# Designing a minibinder for a Eubacteriales kinase domain protein

How can a small helical protein fit a surface where aromatic rings lie among positively charged lysines and arginines? Rings offer nonpolar area to cover, while charged groups need water or polar partners. That is the problem posed by this site on a protein kinase domain-containing protein from Eubacteriales.

Target sequence: MNVIKDVNYDGINYNLREGMYRYIGSGSGRRVFDLENGYVVKVAKNRKGIAQNQVEYEIALADQTNLFAKIPNASMDYRFLIMEKAERMRNFSYIFMYFNVRNYRELFYLEPIRYNLYKYNLIPKDLARITSWGIINGRPVIIDYGFTYSVRRRYYSFF

Starting 65-residue binder: MKPTVEEFKEKLREVDPDADDDFVENFAKEAAEMDPNNPEDKAWFIETYGGEEGEFIFYKMFFGR

The predicted pose of the binder on its target:
């Protein structure tokens, strides 16, 4: 697993410009591309995306629970973030079944999940989105966790 | 006086237009089982939406204004 240890971000940027990586999707702050090596790269579009990449990297470094997709590398300016590639989650009920809960309240009151919500100031509604989760080896993992309350309030409007 | 599951779905689509269909379906059922006068149910609902807009959404969902 040393392939991501010494990441050449100039090379990644060149390959992105040349269309060498498959586009996965985007949001208001980031674009996501498949590196085709078991990882994705999240490329910040603006200051919002920089803040999200930084928050995700910090959470991933501190996480001891395996709830979050791992982030082996990020560029020094947080413009680029390397994250484990997860399979698409098709239905949120898979998460309910995996954790043996009946609804969102029971899910977000499970001790390891509730602890992480509190610790990282994450918002349950954002983690209730199916697109905030993926599957790695049959396990649900959170793949979009840069939306802390402070990032959301500072860089996103309420519509 | 308490909204039905279907009424909660409609209200959710109005107040949270970015919510995916899966969330609308599941959370409307959850909301229909809540007692808006139970402080623990109210606190959970408000926590779901994270802070200042949670109280506004709670009012819209349960009291229809």

All structures here, and all verdicts on whether binding strengthens, weakens or holds, come from computation rather than experiment. Each variant is built on and compared with the current lead, initially the starting binder. Residues numbered up to 65 are the binder's, and all higher numbers are the target's.

## Variant 1

Ile57, in helix 4, has no steady target contact. What does p.Ile57Val do?

Predicted affinity is essentially unchanged, and the lead stays. Valine makes no steady contact either, so the missing methyl group probably matters little.

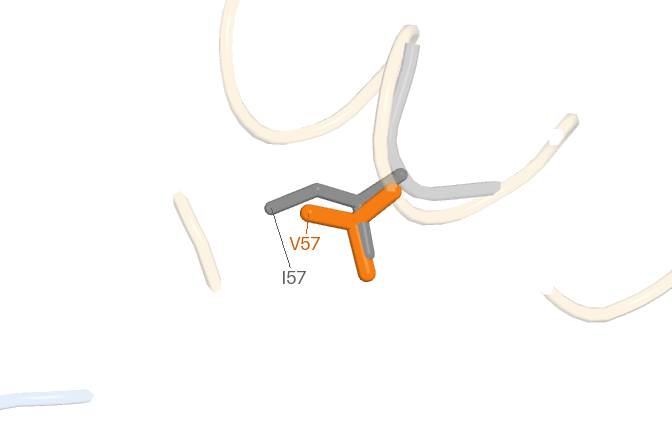
The p.Ile57Val change, with the old side chain gray and the new one orange; target residues, blue in other close-ups, are too distant to appear. Only one of the repeated predictions is pictured each time, with dashes for its possible hydrogen bonds; the text follows the consensus of the predictions, so the two can differ.

## Variant 2

Phe27 rests against the target's Tyr104, Thr48 touches Lys125 and shares a backbone hydrogen bond with it, and Glu53 forms a salt bridge with Arg152. What follows from p.Phe27Leu, p.Thr48Arg and p.Glu53Asp?

Predicted affinity falls sharply, and no binding arrangement can be modelled reliably. Losing a ring, adding positive charge near Lys125 and shortening an acid could each contribute.

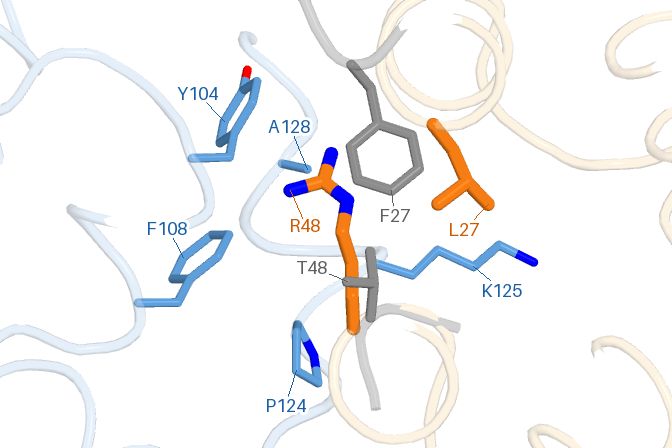
The p.Thr48Arg and p.Phe27Leu changes, with target Tyr104, Phe108 and Lys125.

## Variant 3

In helix 2, Glu30 touches Asn103 and Tyr104 and hydrogen-bonds to the backbone of Tyr104 and Arg105. Glu47 pairs with Arg114, and Glu53 with Arg152. How do p.Glu30Phe, p.Glu47Asp and p.Glu53His fare?

They bring a large predicted loss and leave the binder's placement uncertain. Removing two acids and shortening another plausibly weakens attraction to this basic surface.

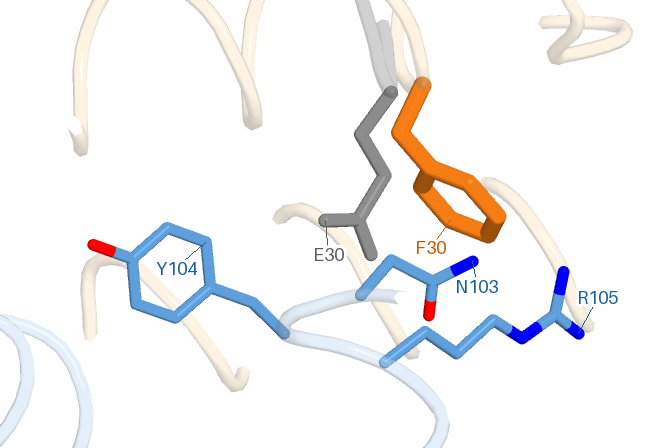
The p.Glu30Phe change, with target Asn103, Tyr104 and Arg105.

## Variant 4

Phe27 and Glu30 both contact Tyr104. What happens with p.Phe27Leu and p.Glu30Trp?

Predicted affinity decreases greatly, with no trustworthy model of the complex. Tryptophan cannot accept hydrogen bonds as glutamate does, and leucine lacks a flat ring; either might be responsible.

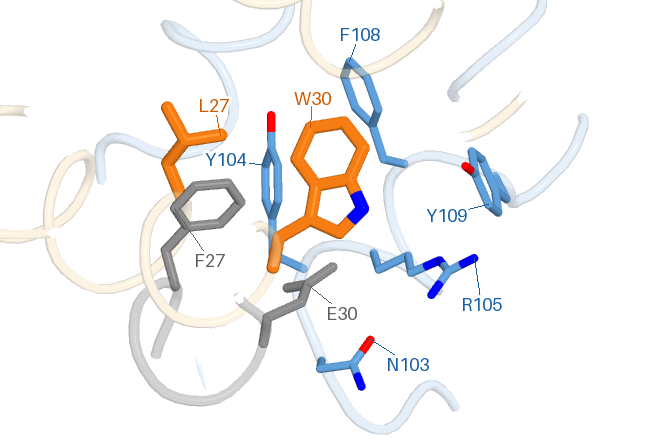
The p.Glu30Trp and p.Phe27Leu changes, with target Asn103, Tyr104 and Arg105.

## Variant 5

Phe23, in helix 2, lies against Tyr104, Lys125 and Ala128, while Glu30 and Thr48 hydrogen-bond to the target's backbone. What comes of p.Phe23Tyr, p.Glu30Phe and p.Thr48Lys?

The predicted loss is large, and the docking is unresolved. An added hydroxyl, a missing carboxylate and a lysine near Lys125 are all possible causes.

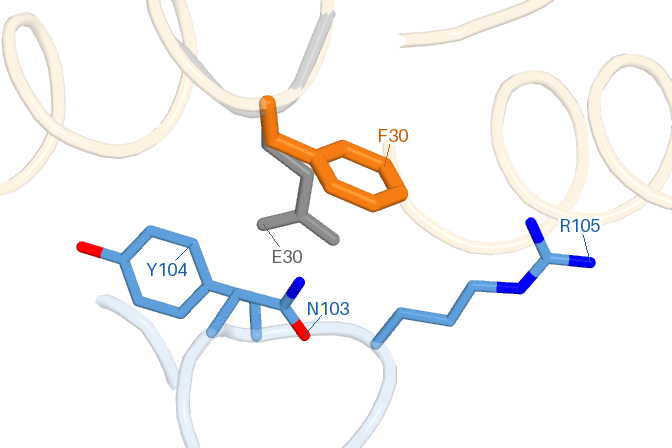
The p.Glu30Phe change laid onto the earlier design's pose, with target Asn103, Tyr104 and Arg105.

## Variant 6

Phe23 and Glu30 share Tyr104 as a partner. What is the effect of p.Phe23Leu and p.Glu30Asp?

Predicted affinity falls. Leu23 touches Lys125 and Arg129 and forms a backbone hydrogen bond with Ala128, while Asp30 still reaches Asn103 and Arg105. Both smaller residues lose Tyr104, which may explain the decline.

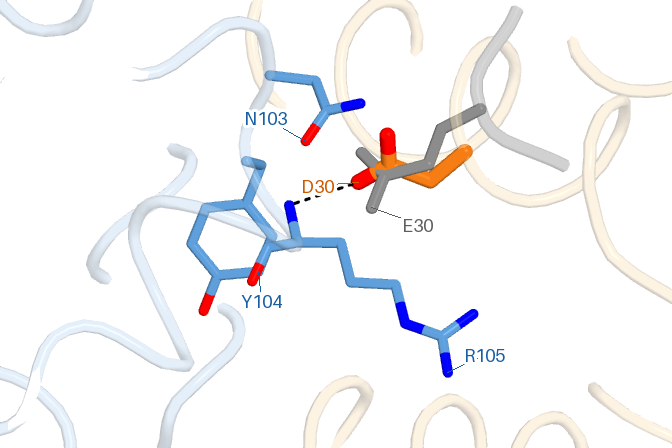
The p.Glu30Asp change, with target Asn103, Tyr104 and Arg105.

## Variant 7

Asp20, in a loop, hydrogen-bonds to the backbone of Ile130. Glu30 bonds to the backbone of Tyr104 and Arg105, and Asp41 pairs with Arg105's charge. What do p.Asp20Glu, p.Glu30Arg and p.Asp41Leu produce?

Predicted affinity falls steeply, and no dependable pose emerges. Arg105 loses both acidic partners and may face a like charge, a plausible cause.

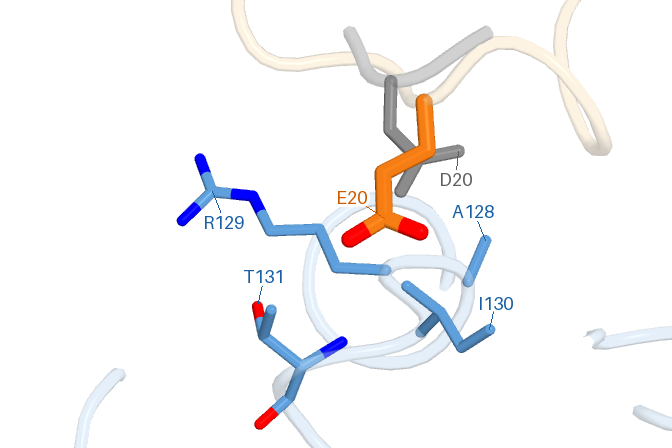
The p.Asp20Glu change laid onto the earlier design's pose, with target Arg129, Ile130 and Thr131.

## Variant 8

In helix 3, Glu40 hydrogen-bonds through its backbone to Arg105, and Trp44 covers Tyr104, Arg105, Phe108 and Tyr109. How do p.Glu40Asp and p.Trp44Phe fare?

Predicted affinity rises, and this variant becomes the current lead. Both new residues keep their predecessors' partners. Gly50 gains a backbone hydrogen bond to Arg152, while Asp22 and Asn26 lose contacts. The smaller ring evidently suffices, but the contacts do not clearly explain the gain or assign it to either change.

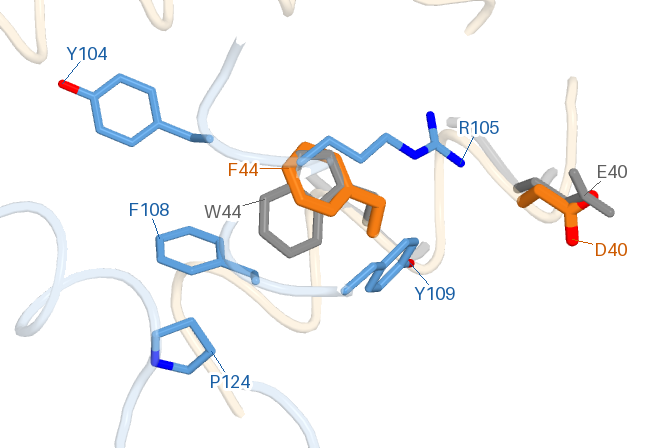
The p.Trp44Phe and p.Glu40Asp changes, with target Tyr104, Arg105, Phe108 and Tyr109.

## Variant 9

Asp41 and Glu47 form salt bridges with Arg105 and Arg114. Tyr49 touches Lys125, and its backbone bonds to Arg152. What follows from p.Asp41Ser, p.Glu47Asp and p.Tyr49Arg?

A large predicted loss follows, with the binder's position in doubt. Removing an acid while adding a base probably suits this positive surface poorly.

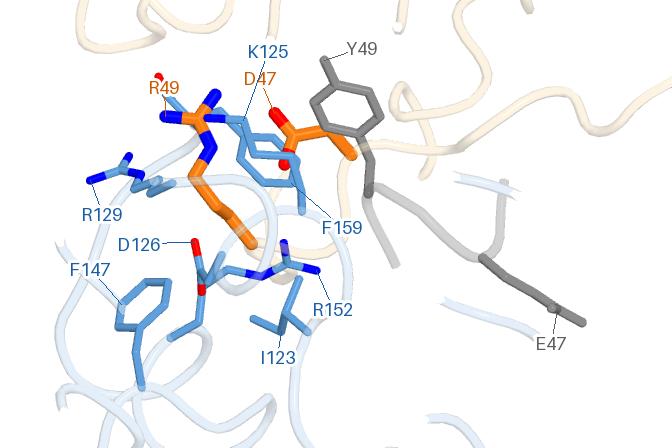
The p.Tyr49Arg and p.Glu47Asp changes laid onto the earlier design's pose, with target Lys125, Arg129 and Arg152.

## Variant 10

Asp20 bonds to the backbone of Ile130, and Phe44 covers Tyr104, Arg105, Phe108 and Tyr109. What do p.Asp20Glu and p.Phe44Trp do?

Predicted affinity holds about level, so the lead stays. Glu20 adds packing against Arg129 and Ile130 and hydrogen bonds to Thr131, and Trp44 keeps the same partners. Either ring seems acceptable, and extra contacts need not bring a predicted gain.

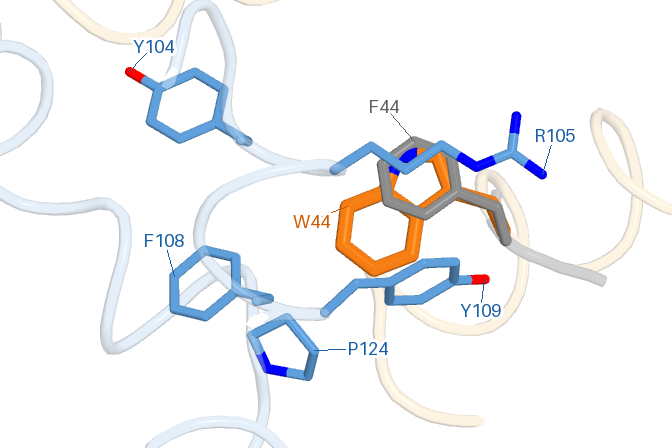
The p.Phe44Trp change, with target Tyr104, Arg105, Phe108 and Tyr109.

## Variant 11

Thr48, in helix 3, touches Lys125, and their backbones share a hydrogen bond. What happens with p.Thr48Leu?

Predicted affinity increases, making this the current lead. Leu48 keeps the backbone bond and reaches Phe108 and Pro124. Its longer, nonpolar side chain probably covers this hydrophobic patch better than threonine can.

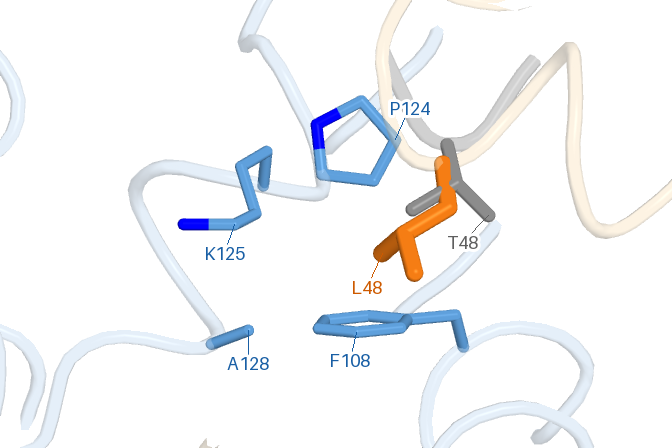
The p.Thr48Leu change, with target Phe108, Pro124 and Lys125.

## Variant 12

Phe44 lies against Tyr104, Arg105, Phe108 and Tyr109. What is the effect of p.Phe44Leu?

Predicted affinity decreases sharply. Leu44 retains only Arg105, suggesting that hydrophobicity alone is insufficient and that spanning the target's aromatic residues takes a broad ring.

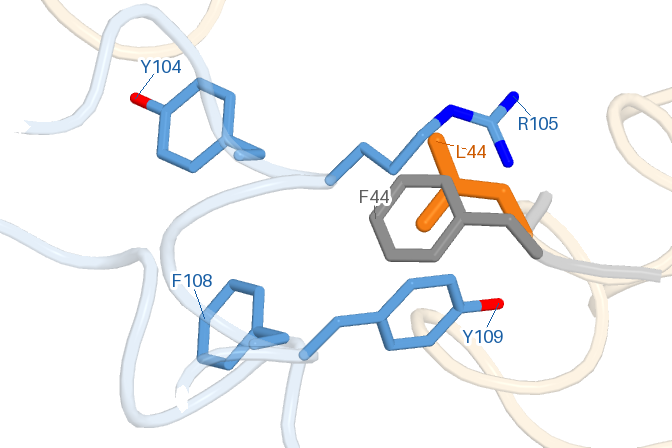
The p.Phe44Leu change, with target Tyr104, Arg105, Phe108 and Tyr109.

## Variant 13

Ala28, in helix 2, makes no lasting target contact. What comes of p.Ala28Ser?

Predicted affinity barely moves, and the lead stays. Ser28 also stays clear of the target, which probably explains why its hydroxyl is tolerated. Elsewhere, Leu48 gains packing against Lys125 and Phe44 loses Phe108.

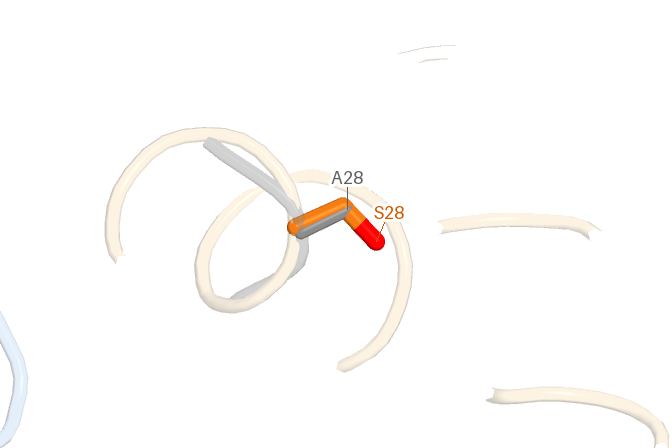
The p.Ala28Ser change, with no target residue near enough to draw.

## Variant 14

Val15 in helix 1, and Phe56 and Ile57 in helix 4, lack steady target contacts. How do p.Val15Ala, p.Phe56Tyr and p.Ile57Val fare?

They give a predicted gain and are carried into the current lead. None of the new residues steadily touches the target, while Phe44 loses Phe108 and Glu53 loses its bridge to Arg152, so the contacts do not explain the result. The binder's own packing may matter, although p.Ile57Val alone was neutral earlier.

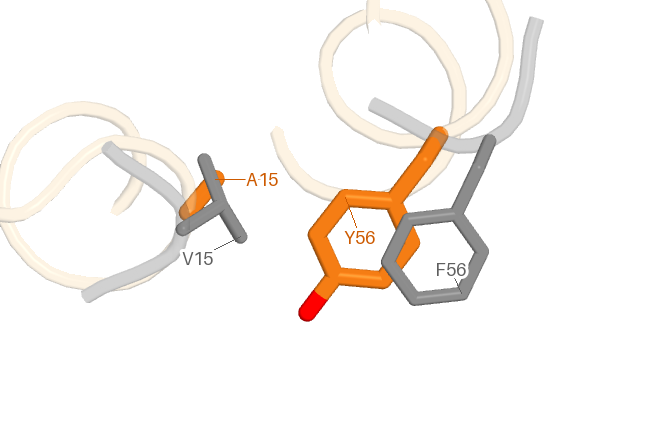
The p.Phe56Tyr and p.Val15Ala changes, with no target residue near enough to draw.

## Variant 15

Glu30 hydrogen-bonds to the backbone of Tyr104 and Arg105, while Tyr49 touches Lys125 and bonds through its backbone to Arg152. What do p.Glu30Met and p.Tyr49Glu produce?

The result is a large predicted loss. Met30 fits against Asn103, Tyr104 and Arg105 but forms no hydrogen bonds. Glu49 keeps the Arg152 bond yet loses Lys125, despite their opposite charges. Either loss could be responsible.

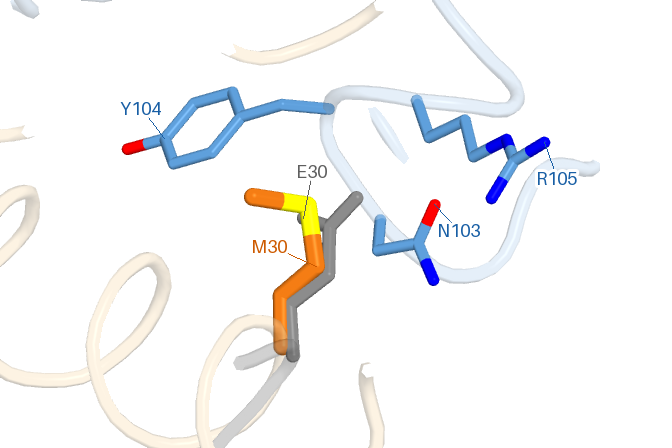
The p.Glu30Met change, with target Asn103, Tyr104 and Arg105.

## Variant 16

Phe27, in helix 2, rests against Tyr104. What does p.Phe27Ser do?

Predicted affinity falls steeply. Ser27 only grazes Tyr104, and Glu47 loses a hydrogen bond to Tyr109. The ring probably supplies packing that serine cannot, consistent with the losses in both variants carrying leucine here.

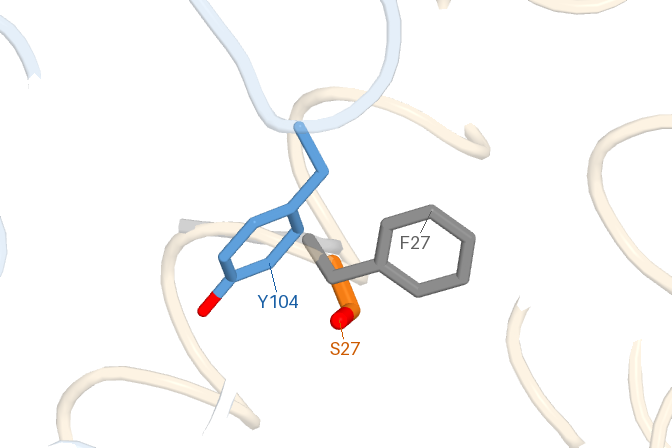
The p.Phe27Ser change, with target Tyr104.

## Variant 17

Asp22, in helix 2, touches Phe92 and bonds to its backbone, while Phe44 covers Tyr104, Arg105 and Tyr109. What follows from p.Asp22Ser and p.Phe44Ala?

Predicted affinity decreases greatly, and the binder shifts on the target. Ser22 turns to Ile130, Ala44 scarcely reaches Arg105 and Tyr109, and Leu48 loses Pro124. The missing ring is a likely cause, given variant 12, but serine may contribute.

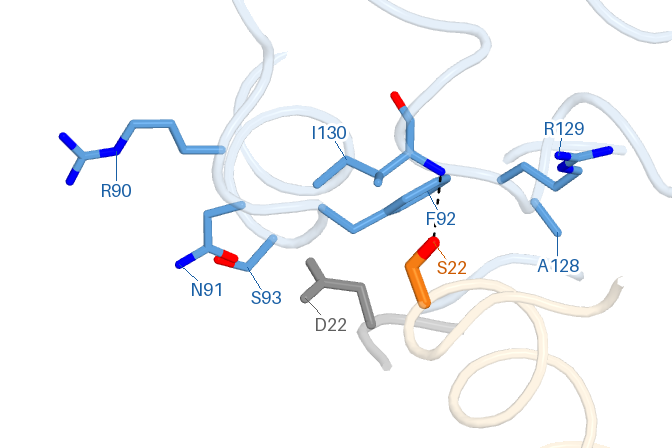
The p.Asp22Ser change, with target Phe92 and Ile130.

## Variant 18

Phe44 sits against Tyr104, Arg105 and Tyr109. What happens with p.Phe44Asp?

There is a large predicted loss. Asp44 forms a salt bridge with Arg105 and a hydrogen bond to Tyr109, but loses Tyr104. These polar bonds apparently cannot replace aromatic packing, perhaps because a carboxylate is costly to remove from water.

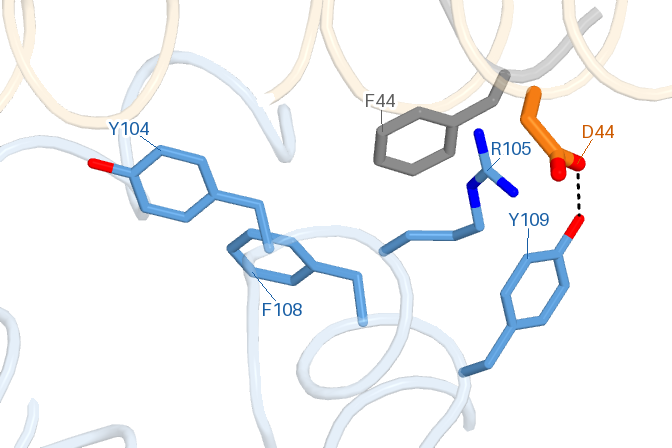
The p.Phe44Asp change, with target Tyr104, Arg105 and Tyr109.

## What the target wants

The best design overall is variant 14, which combines p.Val15Ala, p.Glu40Asp, p.Trp44Phe, p.Thr48Leu, p.Phe56Tyr and p.Ile57Val. Its interface is modelled with confidence, and its predicted affinity is far above that of the starting binder.

Final sequence: MKPTVEEFKEKLREADPDADDDFVENFAKEAAEMDPNNPDDKAFFIELYGGEEGEYVFYKMFFGR

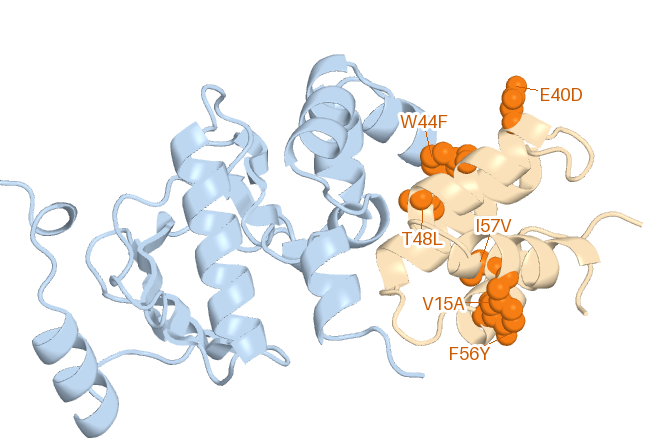
The final complex, with the target pale blue, the binder pale orange and side chains that differ from the start shown as orange spheres.

The predictions favor aromatic binder residues around the target's Tyr104: Phe27, phenylalanine or tryptophan at 44 and, less certainly, Phe23. They also favor nonpolar leucine at 48, against Phe108 and Pro124. Single changes support the choices at 27, 44 and 48.

Around these, the modelled interface uses acids. Glu30 bonds to the backbone of Tyr104 and Arg105, while Asp16, Asp41 and Glu47 pair with Lys125, Arg105 and Arg114. Asp20 and Asp22 bond to the backbone of Ile130 and Phe92, and Tyr49 covers Lys125. Support for keeping them is weaker, since none was changed alone and Asp16 was never changed.

The predictions argue against giving up the ring at 27 or 44, even for a salt bridge at 44. With the caution that other changes came along, they also discourage replacing Glu30 and placing positive charge at 30, 48 or 49, close to the target's own basic residues.